A phenylalanine, flanked on its strand by an asparagine and a leucine, lies at the middle of the site considered here, with helices to one side and further strands to the other. The target is a SiaC family regulatory phosphoprotein domain-containing protein from Cytophagales, possibly just one domain of it, and the binder is a nanobody of 122 residues. All structures and changes in binding are computed, not measured.

Target sequence: MRNFYLKATQGIFYTPEVKLNADTGHCKIIGESQADNSVKFYTPIIEWIEGYMKQVREMLVFDFQLVYFDTSSSKFIHQILKKLRKYELQGGKVIINWHYPEDNDDVLDEGLQFSEDTGLDINFLPYVNDETY

Starting nanobody: QVQLVESGGGLVQPGGSLRLSCAASGFTSPIYQMGWYRQAPGKQRELVARFIGDRATQYADSVKGRFTISGDNAKNTVYLQMNSLKPEDTAVYYCNALGSIPGEPLEYEPYWGQGTQVTVSS

Backbone model:
């Protein structure tokens, strides 16, 4: 099974950086998500996750650091999390880290809502939002 | 070295109250999340209540309105006030915390206390 990498894009539309590592099970989705076509963007990510659950069947560690995501992206993030919950209930080991800016309650509140909706026990990790970088 | 020290468990009648406390040491300040999980015999460990940073709380649906988490950030201590206790609340209650340790990068695994028994029995 191959590693999966997408470089972040910026412009009129934004897509996050995505790193899905088949050797370690460590997965990262970082940046902003307002894709032109969210179905096209998220479908290969979801297919990779499903493949990992079938073929590798090891621990999955997801790090989300999304300073912004639109309604369409939110639905796909929720779908990813529901699949991770199903994996966990079937005996898979899952760790979910939700990184939020310490001065931004909206990002934290969205992560809390995902945790409640899915039943996942999500770790919430604050970071300093440095506007000078 | 990380330490989580729980206290306050015991035997109580239905409708009674208990207050748990947990003091944390060995973390770099601030602790990212801290709270309480419980495990009844033959059941999986479940979240009861926790702080996330210094601004958010999360409660299990089964304890909302009956349990209250509070904290003292100066002492890295959290408390769980448990009111209107029911036999279904009988479990070992574990303190749990996630944070940085001096000298290194996080492992994203929380630390656990030894647990304190709460028994609600008529």
């Amino acid at each position: 099974m191959r590693n999966f990498y997408l470089k972040a894009t910026q412009g009129i539309f934004y897509t996050p950086e995505v790193k899905l590592n088949a050797d370690t099970g460590h997965c990262k989705i970082i940046g902003e998500s307002q894709a032109d076509n969210s179905v096209k963007f998220y479908t290969p990510i979801i297919e990779w996750i499903e493949g990992y659950m079938k073929q590798v069947r090891e621990m999955l560690v997801f790090d989300f650091q999304l300073v912004y995501f639109d309604t369409s992206s939110s639905k796909f993030i929720h779908q990813i999390l529901k699949k991770l919950r199903k994996y966990e209930l079937q005996g898979g080991k899952v760790i979910i880290n939700w990184h939020y800016p310490e001065d931004n309650d909206d990002v934290l509140d969205e992560g809390l809502q995902f945790s409640e909706d899915t039943g996942l026990d999500i770790n919430f990790l604050p970071y300093v939002n440095d506007e000078t970088y | 070295q990380v330490q989580l020290v729980e206290s306050g468990g015991g035997l109580v009648q239905p409708g009674g109250s208990l207050r748990l406390s947990c003091a944390a040491s060995g973390f770099t300040s601030p602790i990212y999340q801290m709270g309480w999980y419980r495990q009844a015999p033959g059941k999986q460990r479940e979240l009861v209540a926790r702080f996330i940073g210094d601004r958010a709380t999360q409660y299990a649906d089964s304890v909302k309105g009956r349990f209250t988490i509070s904290g003292d950030n100066a002492k890295n201590t959290v408390y769980l006030q448990m009111n209107s206790l029911k036999p279904e609340d009988t479990a070992v209650y574990y303190c749990n915390a996630l944070g940085s340790i001096p000298g290194e990068p996080l492992e994203y695994e929380p630390y656990w206390g030894q647990g304190t028994q709460v028994t609600v029995s008529s």

Residues are numbered sequentially along each chain, not by an antibody convention. Each round alters the incumbent, the best design so far, and is compared with it.

Round 1 makes two changes, isoleucine 52 to valine in CDR2 and leucine 98 to phenylalanine in CDR3. Ile52 rests against the target's Leu108, Leu112 and Phe124, while Leu98 lies against its Asn123 and Leu125. The predicted effect is strongly unfavorable for binding. The variant cannot be placed reliably on the target, so there are no new contacts to read, and this round alone cannot say which change is responsible. The starting design remains the incumbent.

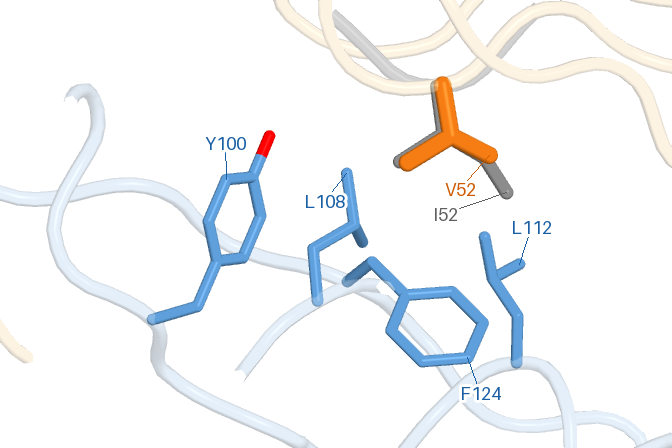
Isoleucine 52 to valine near the target's Tyr100, Leu108, Leu112 and Phe124, with the old side chain gray, the new one orange and target residues blue. Throughout, dashed lines are the polar contacts of just the one model drawn; the text follows the consensus of the predictions, so the two can differ.

Round 2 changes isoleucine 52 to valine alone, taking a methyl group from the side chain that meets the target's Leu108, Leu112 and Phe124. This pushes predicted binding upward, and Val52 is carried forward. Valine keeps only the contact with Phe124. Elsewhere, the binder's Tyr108 trades a backbone hydrogen bond to the target's Asn123 for side-chain bonds to Asn97 and Asn123, while the binder's Gln33 loses its bond to Asn123. The benefit may come from this resettling. The result also points to Phe98 as the trouble in round 1.

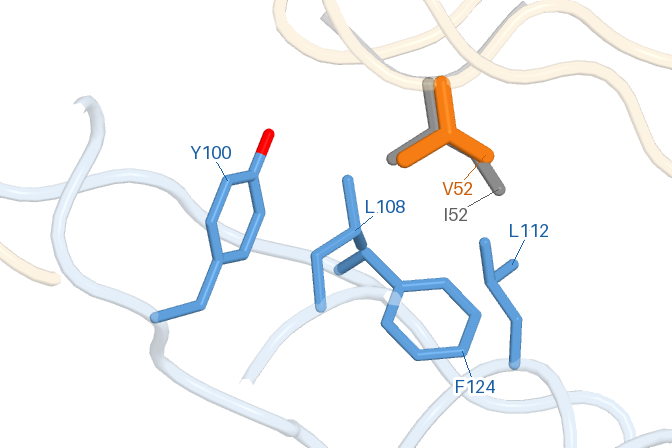
Isoleucine 52 to valine, shown with the target's Tyr100, Leu108, Leu112 and Phe124.

Round 3 changes glutamine 33 to threonine in CDR1, where the glutamine forms a hydrogen bond with the backbone of the target's Phe124. Judged against the incumbent, the variant's predicted hold is firmer, and Thr33 is kept. Threonine merely grazes Phe124, so the contacts do not explain the gain. Perhaps a compact side chain is easier to accommodate here than a long, flexible one.

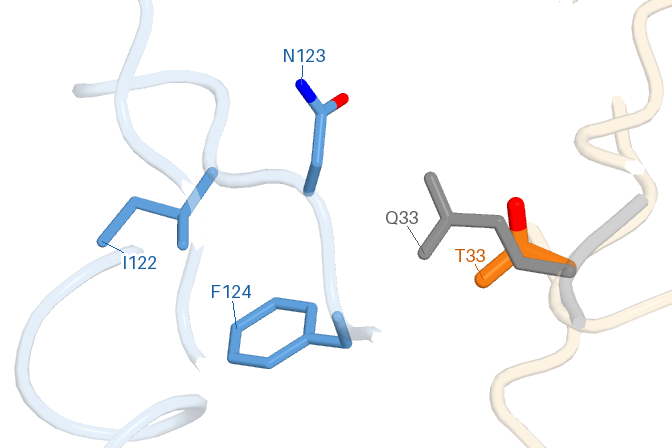
Glutamine 33 to threonine beside the target's Ile122, Asn123 and Phe124.

Round 4 changes alanine 56 to glycine in CDR2. The alanine just brushes the target's helical Leu108 and Leu112. In the prediction, the variant looks like a far worse binder than the incumbent, and it is set aside. Gly56 has no lasting contact, and neighboring Arg55 stops resting against the target's Asp105, although the binder's Leu106 picks up the target's Gln65 and His99. Glycine gives a backbone extra freedom, so a loosened CDR2 is a plausible cause.

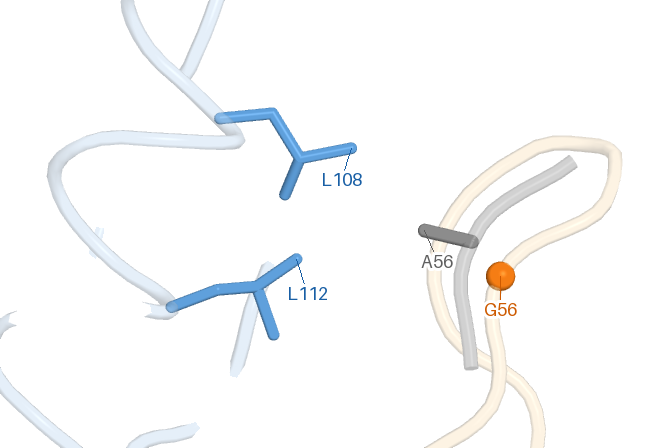
Alanine 56 to glycine, with the target's Leu108 and Leu112.

Round 5 changes leucine 98, which now leans only on the target's Asn123, to histidine. The computed effect is strongly unfavorable, and leucine stays. His98 still touches Asn123, but the binder's Tyr108 loses its hydrogen bonds to the target's Asn97 and Asn123. A rigid, polar ring at position 98 seems to disturb the bonding next to it.

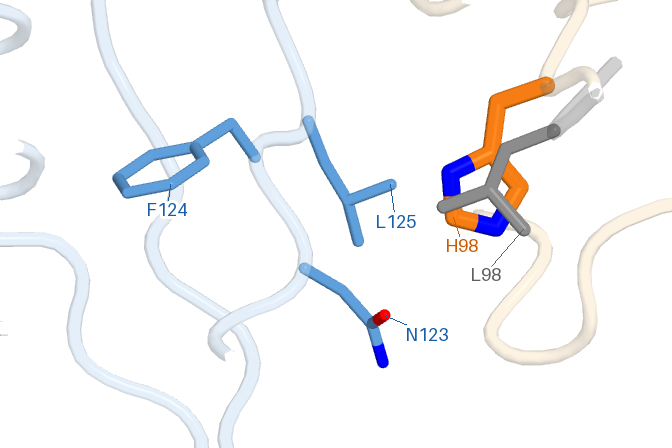
Leucine 98 to histidine beside the target's Asn123, Phe124 and Leu125.

Round 6 changes the same leucine 98, against the target's Asn123, to tyrosine. This drives predicted binding far downward, and the incumbent stands. No trustworthy arrangement of the complex emerges. Since phenylalanine, histidine and tyrosine all accompany large losses, the likely lesson is that this space suits a branched aliphatic side chain better than a flat ring.

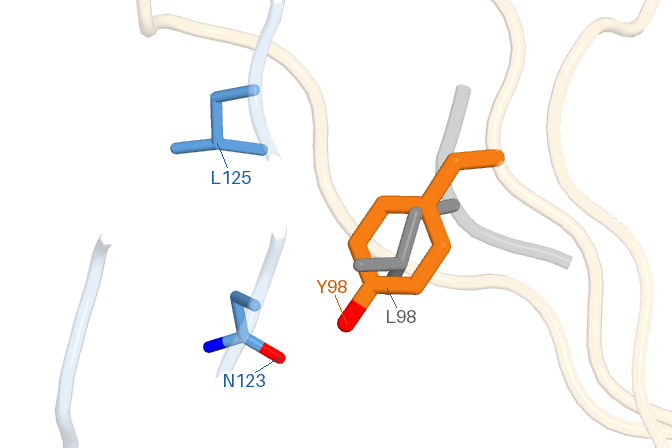
Leucine 98 to tyrosine, with the variant laid onto the earlier design's pose near the target's Asn123 and Leu125.

Round 7 changes arginine 55 to asparagine in CDR2. The arginine lies against the target's Asp105 and forms a salt bridge with it. The variant's modelled hold is neither firmer nor looser than the incumbent's, so Arg55 remains. The shorter, uncharged asparagine makes no persistent contact with the target. The salt bridge apparently contributes little, as often happens when water competes for both charges.

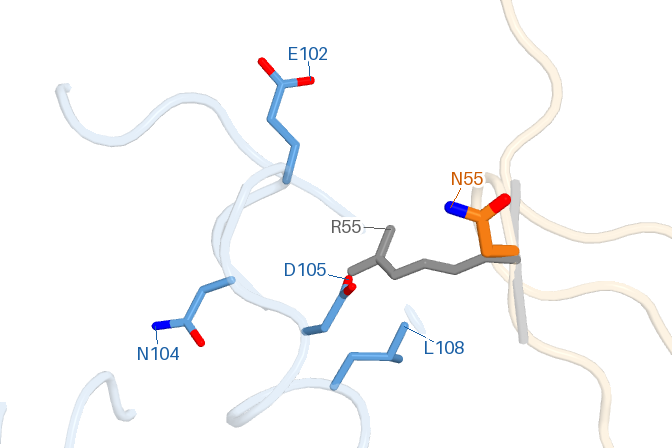
Arginine 55 to asparagine near the target's Glu102, Asn104, Asp105 and Leu108.

Round 8 changes tyrosine 108 to phenylalanine in CDR3. The tyrosine hydrogen-bonds to the target's Asn97 and Asn123 and lies against its Leu125. As modelled, the variant looks like a worse binder, and it is not adopted. Phe108 rests on Asn123 and Leu125 but makes no hydrogen bonds to the asparagines. Because only the hydroxyl has been removed, the loss probably reflects the value of those bonds.

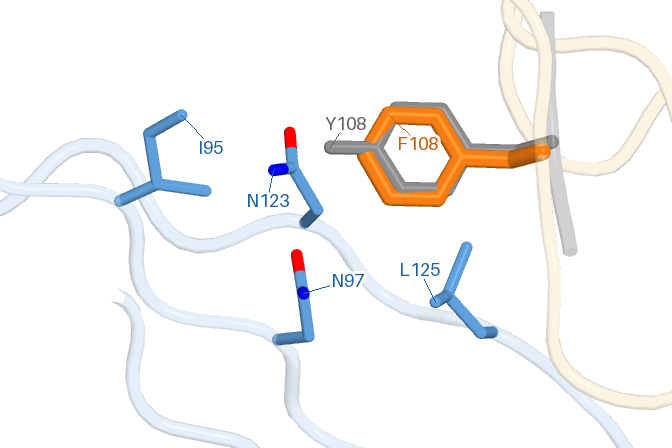
Tyrosine 108 to phenylalanine among the target's Ile95, Asn97, Asn123 and Leu125.

Round 9 combines alanine 56 to methionine with tyrosine 108 to aspartate. Ala56 lightly touches the target's Leu108 and Leu112, and Tyr108 engages its Asn97, Asn123 and Leu125. The predicted effect is strongly unfavorable, and neither change is kept. The binder has no dependable placement. Methionine could crowd the target's helix, and aspartate puts a short, charged group where a ring was, but their effects cannot be separated.

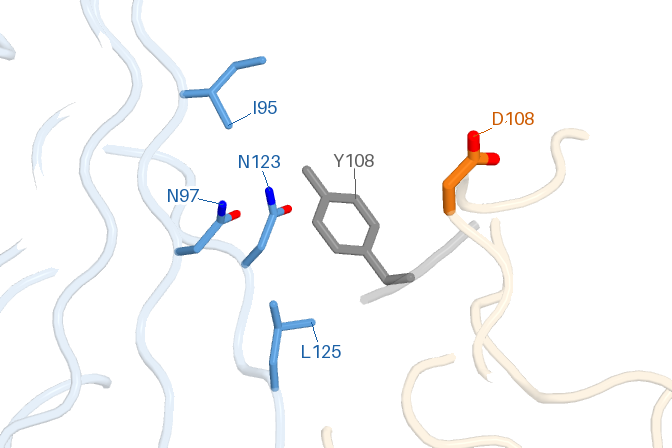
Tyrosine 108 to aspartate, with the variant laid onto the earlier design's pose near the target's Ile95, Asn97, Asn123 and Leu125.

Round 10 changes tyrosine 108 to methionine, again replacing the partner of the target's Asn97, Asn123 and Leu125. Computed binding moves far downward, and tyrosine stays. Met108 touches Asn123 and Leu125, as phenylalanine does, and likewise lacks the hydrogen bonds. Its larger loss suggests that the flat, rigid ring has a value beyond carrying the hydroxyl.

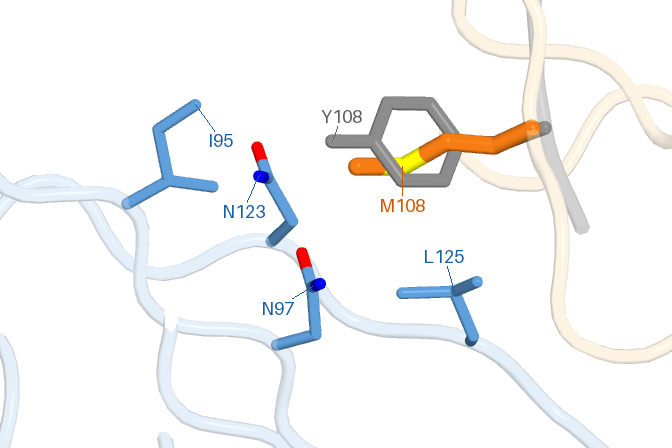
Tyrosine 108 to methionine, shown with the target's Ile95, Asn97, Asn123 and Leu125.

Round 11 pairs valine 52 to isoleucine with leucine 106 to phenylalanine in CDR3. In the incumbent, Val52 contacts the target's Leu112 and Phe124, and Leu106 contacts its Tyr127, Thr132 and Tyr133. The variant's predicted hold is firmer, and both changes are carried forward.

The restored Ile52 reaches the target's Tyr100 and Leu108 as well as Leu112 and Phe124. Phe106 keeps Tyr127 but exchanges the chain's tail for Gln65 and His99 on the target's strands. The binder's Gln58 also settles against the target's Leu112, while Arg55 no longer lies as closely against Asp105. Fuller nonpolar packing may explain the gain, but neither change can be credited alone, particularly since valine was preferred in round 2.

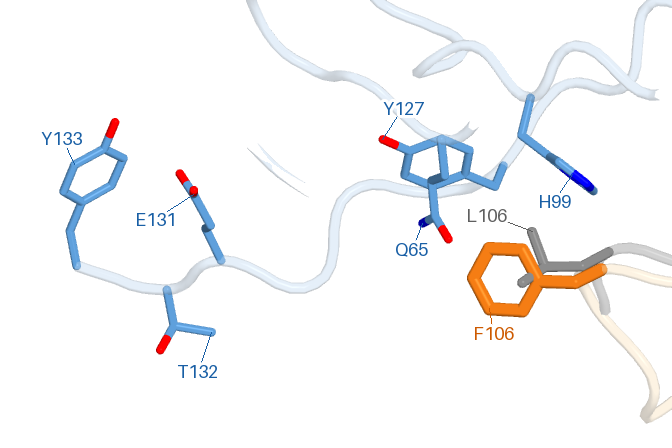
Leucine 106 to phenylalanine near the target's Gln65, His99, Tyr127, Thr132 and Tyr133.

Round 12 changes tyrosine 108 to arginine. Here the tyrosine bonds to the target's Asn97 and Asn123 and lies against Asn97 and Leu125. The variant is predicted to be a far worse binder than the incumbent and is dropped. Arg108 retains only Leu125, and the binder's Phe106 loses the target's Gln65, though Arg55 closes up on Asp105 again. Arginine can donate hydrogen bonds, but it seems unable to present them where tyrosine does.

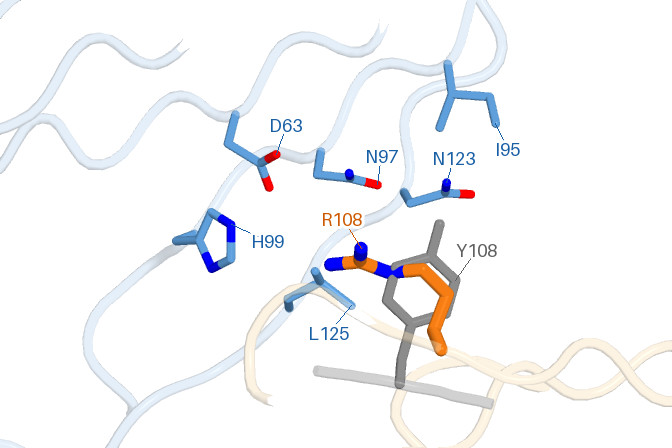
Tyrosine 108 to arginine, with target residues including Asn97, His99, Asn123 and Leu125.

Round 13 changes tyrosine 108, with the same ties to the target's Asn97, Asn123 and Leu125, to leucine. The modelled effect is strongly unfavorable, and the incumbent is unchanged. The new leucine touches only Leu125, and the binder's Phe106 slips off the target's Tyr127. Nonpolar bulk alone appears insufficient, and the residue at 108 may also help position the rest of CDR3.

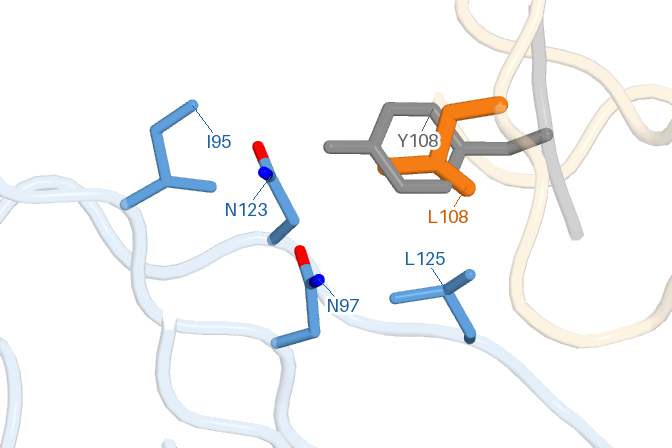
Tyrosine 108 to leucine beside the target's Ile95, Asn97, Asn123 and Leu125.

Round 14 changes proline 105 to glycine in CDR3, where the proline only skims the target's Pro126 and Tyr127. This pushes predicted binding downward, so proline is retained. Gly105 makes no consistent contact, and the adjacent Phe106 loses the target's Tyr127. Proline restricts the backbone, and its likely role is to hold its neighbor in place.

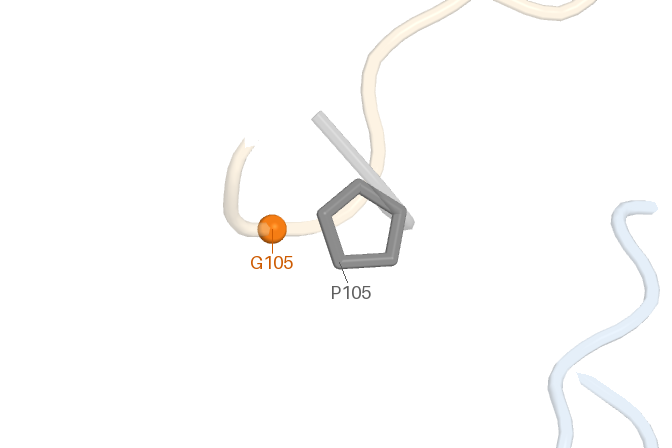
Proline 105 to glycine, with the old binder laid onto the new pose and no target residue close enough to be drawn.

Round 15 changes tyrosine 32 to leucine in CDR1. The tyrosine lies across the target's Leu125 and Pro126. Judged against the incumbent, the variant's computed hold is looser, and the change is discarded. Leu32 keeps Pro126 but loses Leu125, suggesting that a broad ring is better able to cover both.

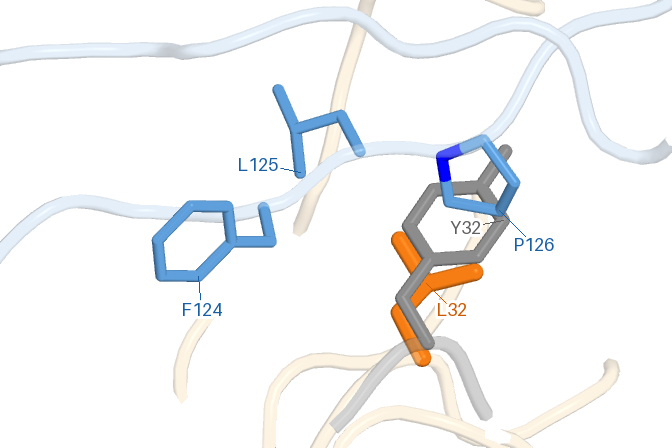
Tyrosine 32 to leucine near the target's Phe124, Leu125 and Pro126.

The best design overall is the one from round 11. With position 52 back at isoleucine, it differs from the start only by glutamine 33 to threonine and leucine 106 to phenylalanine. It is predicted to bind far better than the starting nanobody, and its interface is modelled with confidence.

Final nanobody: QVQLVESGGGLVQPGGSLRLSCAASGFTSPIYTMGWYRQAPGKQRELVARFIGDRATQYADSVKGRFTISGDNAKNTVYLQMNSLKPEDTAVYYCNALGSIPGEPFEYEPYWGQGTQVTVSS

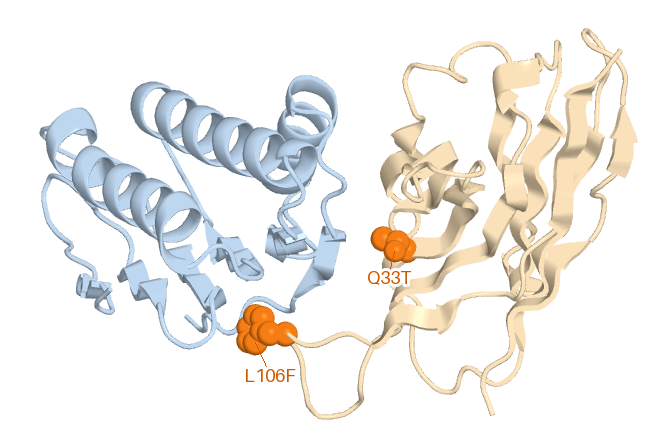
The whole final complex, with the target pale blue, the binder pale orange and the side chains that differ from the start as orange spheres.

For this target, the predictions favor a binder that covers the strand from Asn123 to Leu125 with closely fitted side chains. The clearest preference is for tyrosine at binder position 108, offering a hydroxyl to the target's Asn97 and Asn123 and a ring to Leu125. Around it, the predictions favor leucine at 98, tyrosine at 32 and compact threonine at 33. Position 52 suits a branched nonpolar residue facing the target's Phe124, and isoleucine there does well together with phenylalanine at 106, which meets the target's Gln65, His99 and Tyr127.

Polar contacts complete the modelled interface: the binder's Tyr37 and Arg50 engage the target's Asp121, Gln58 bonds to Ser115, and Lys64 pairs with Glu116, which also sits near the like charge of the binder's Asp61. These positions are untested, while the salt bridge from the binder's Arg55 appears dispensable. The predictions argue against rings at 98, against every replacement tried for Tyr108, and against glycine at 56 or 105, where residues that hardly touch the target may still keep the loops in shape.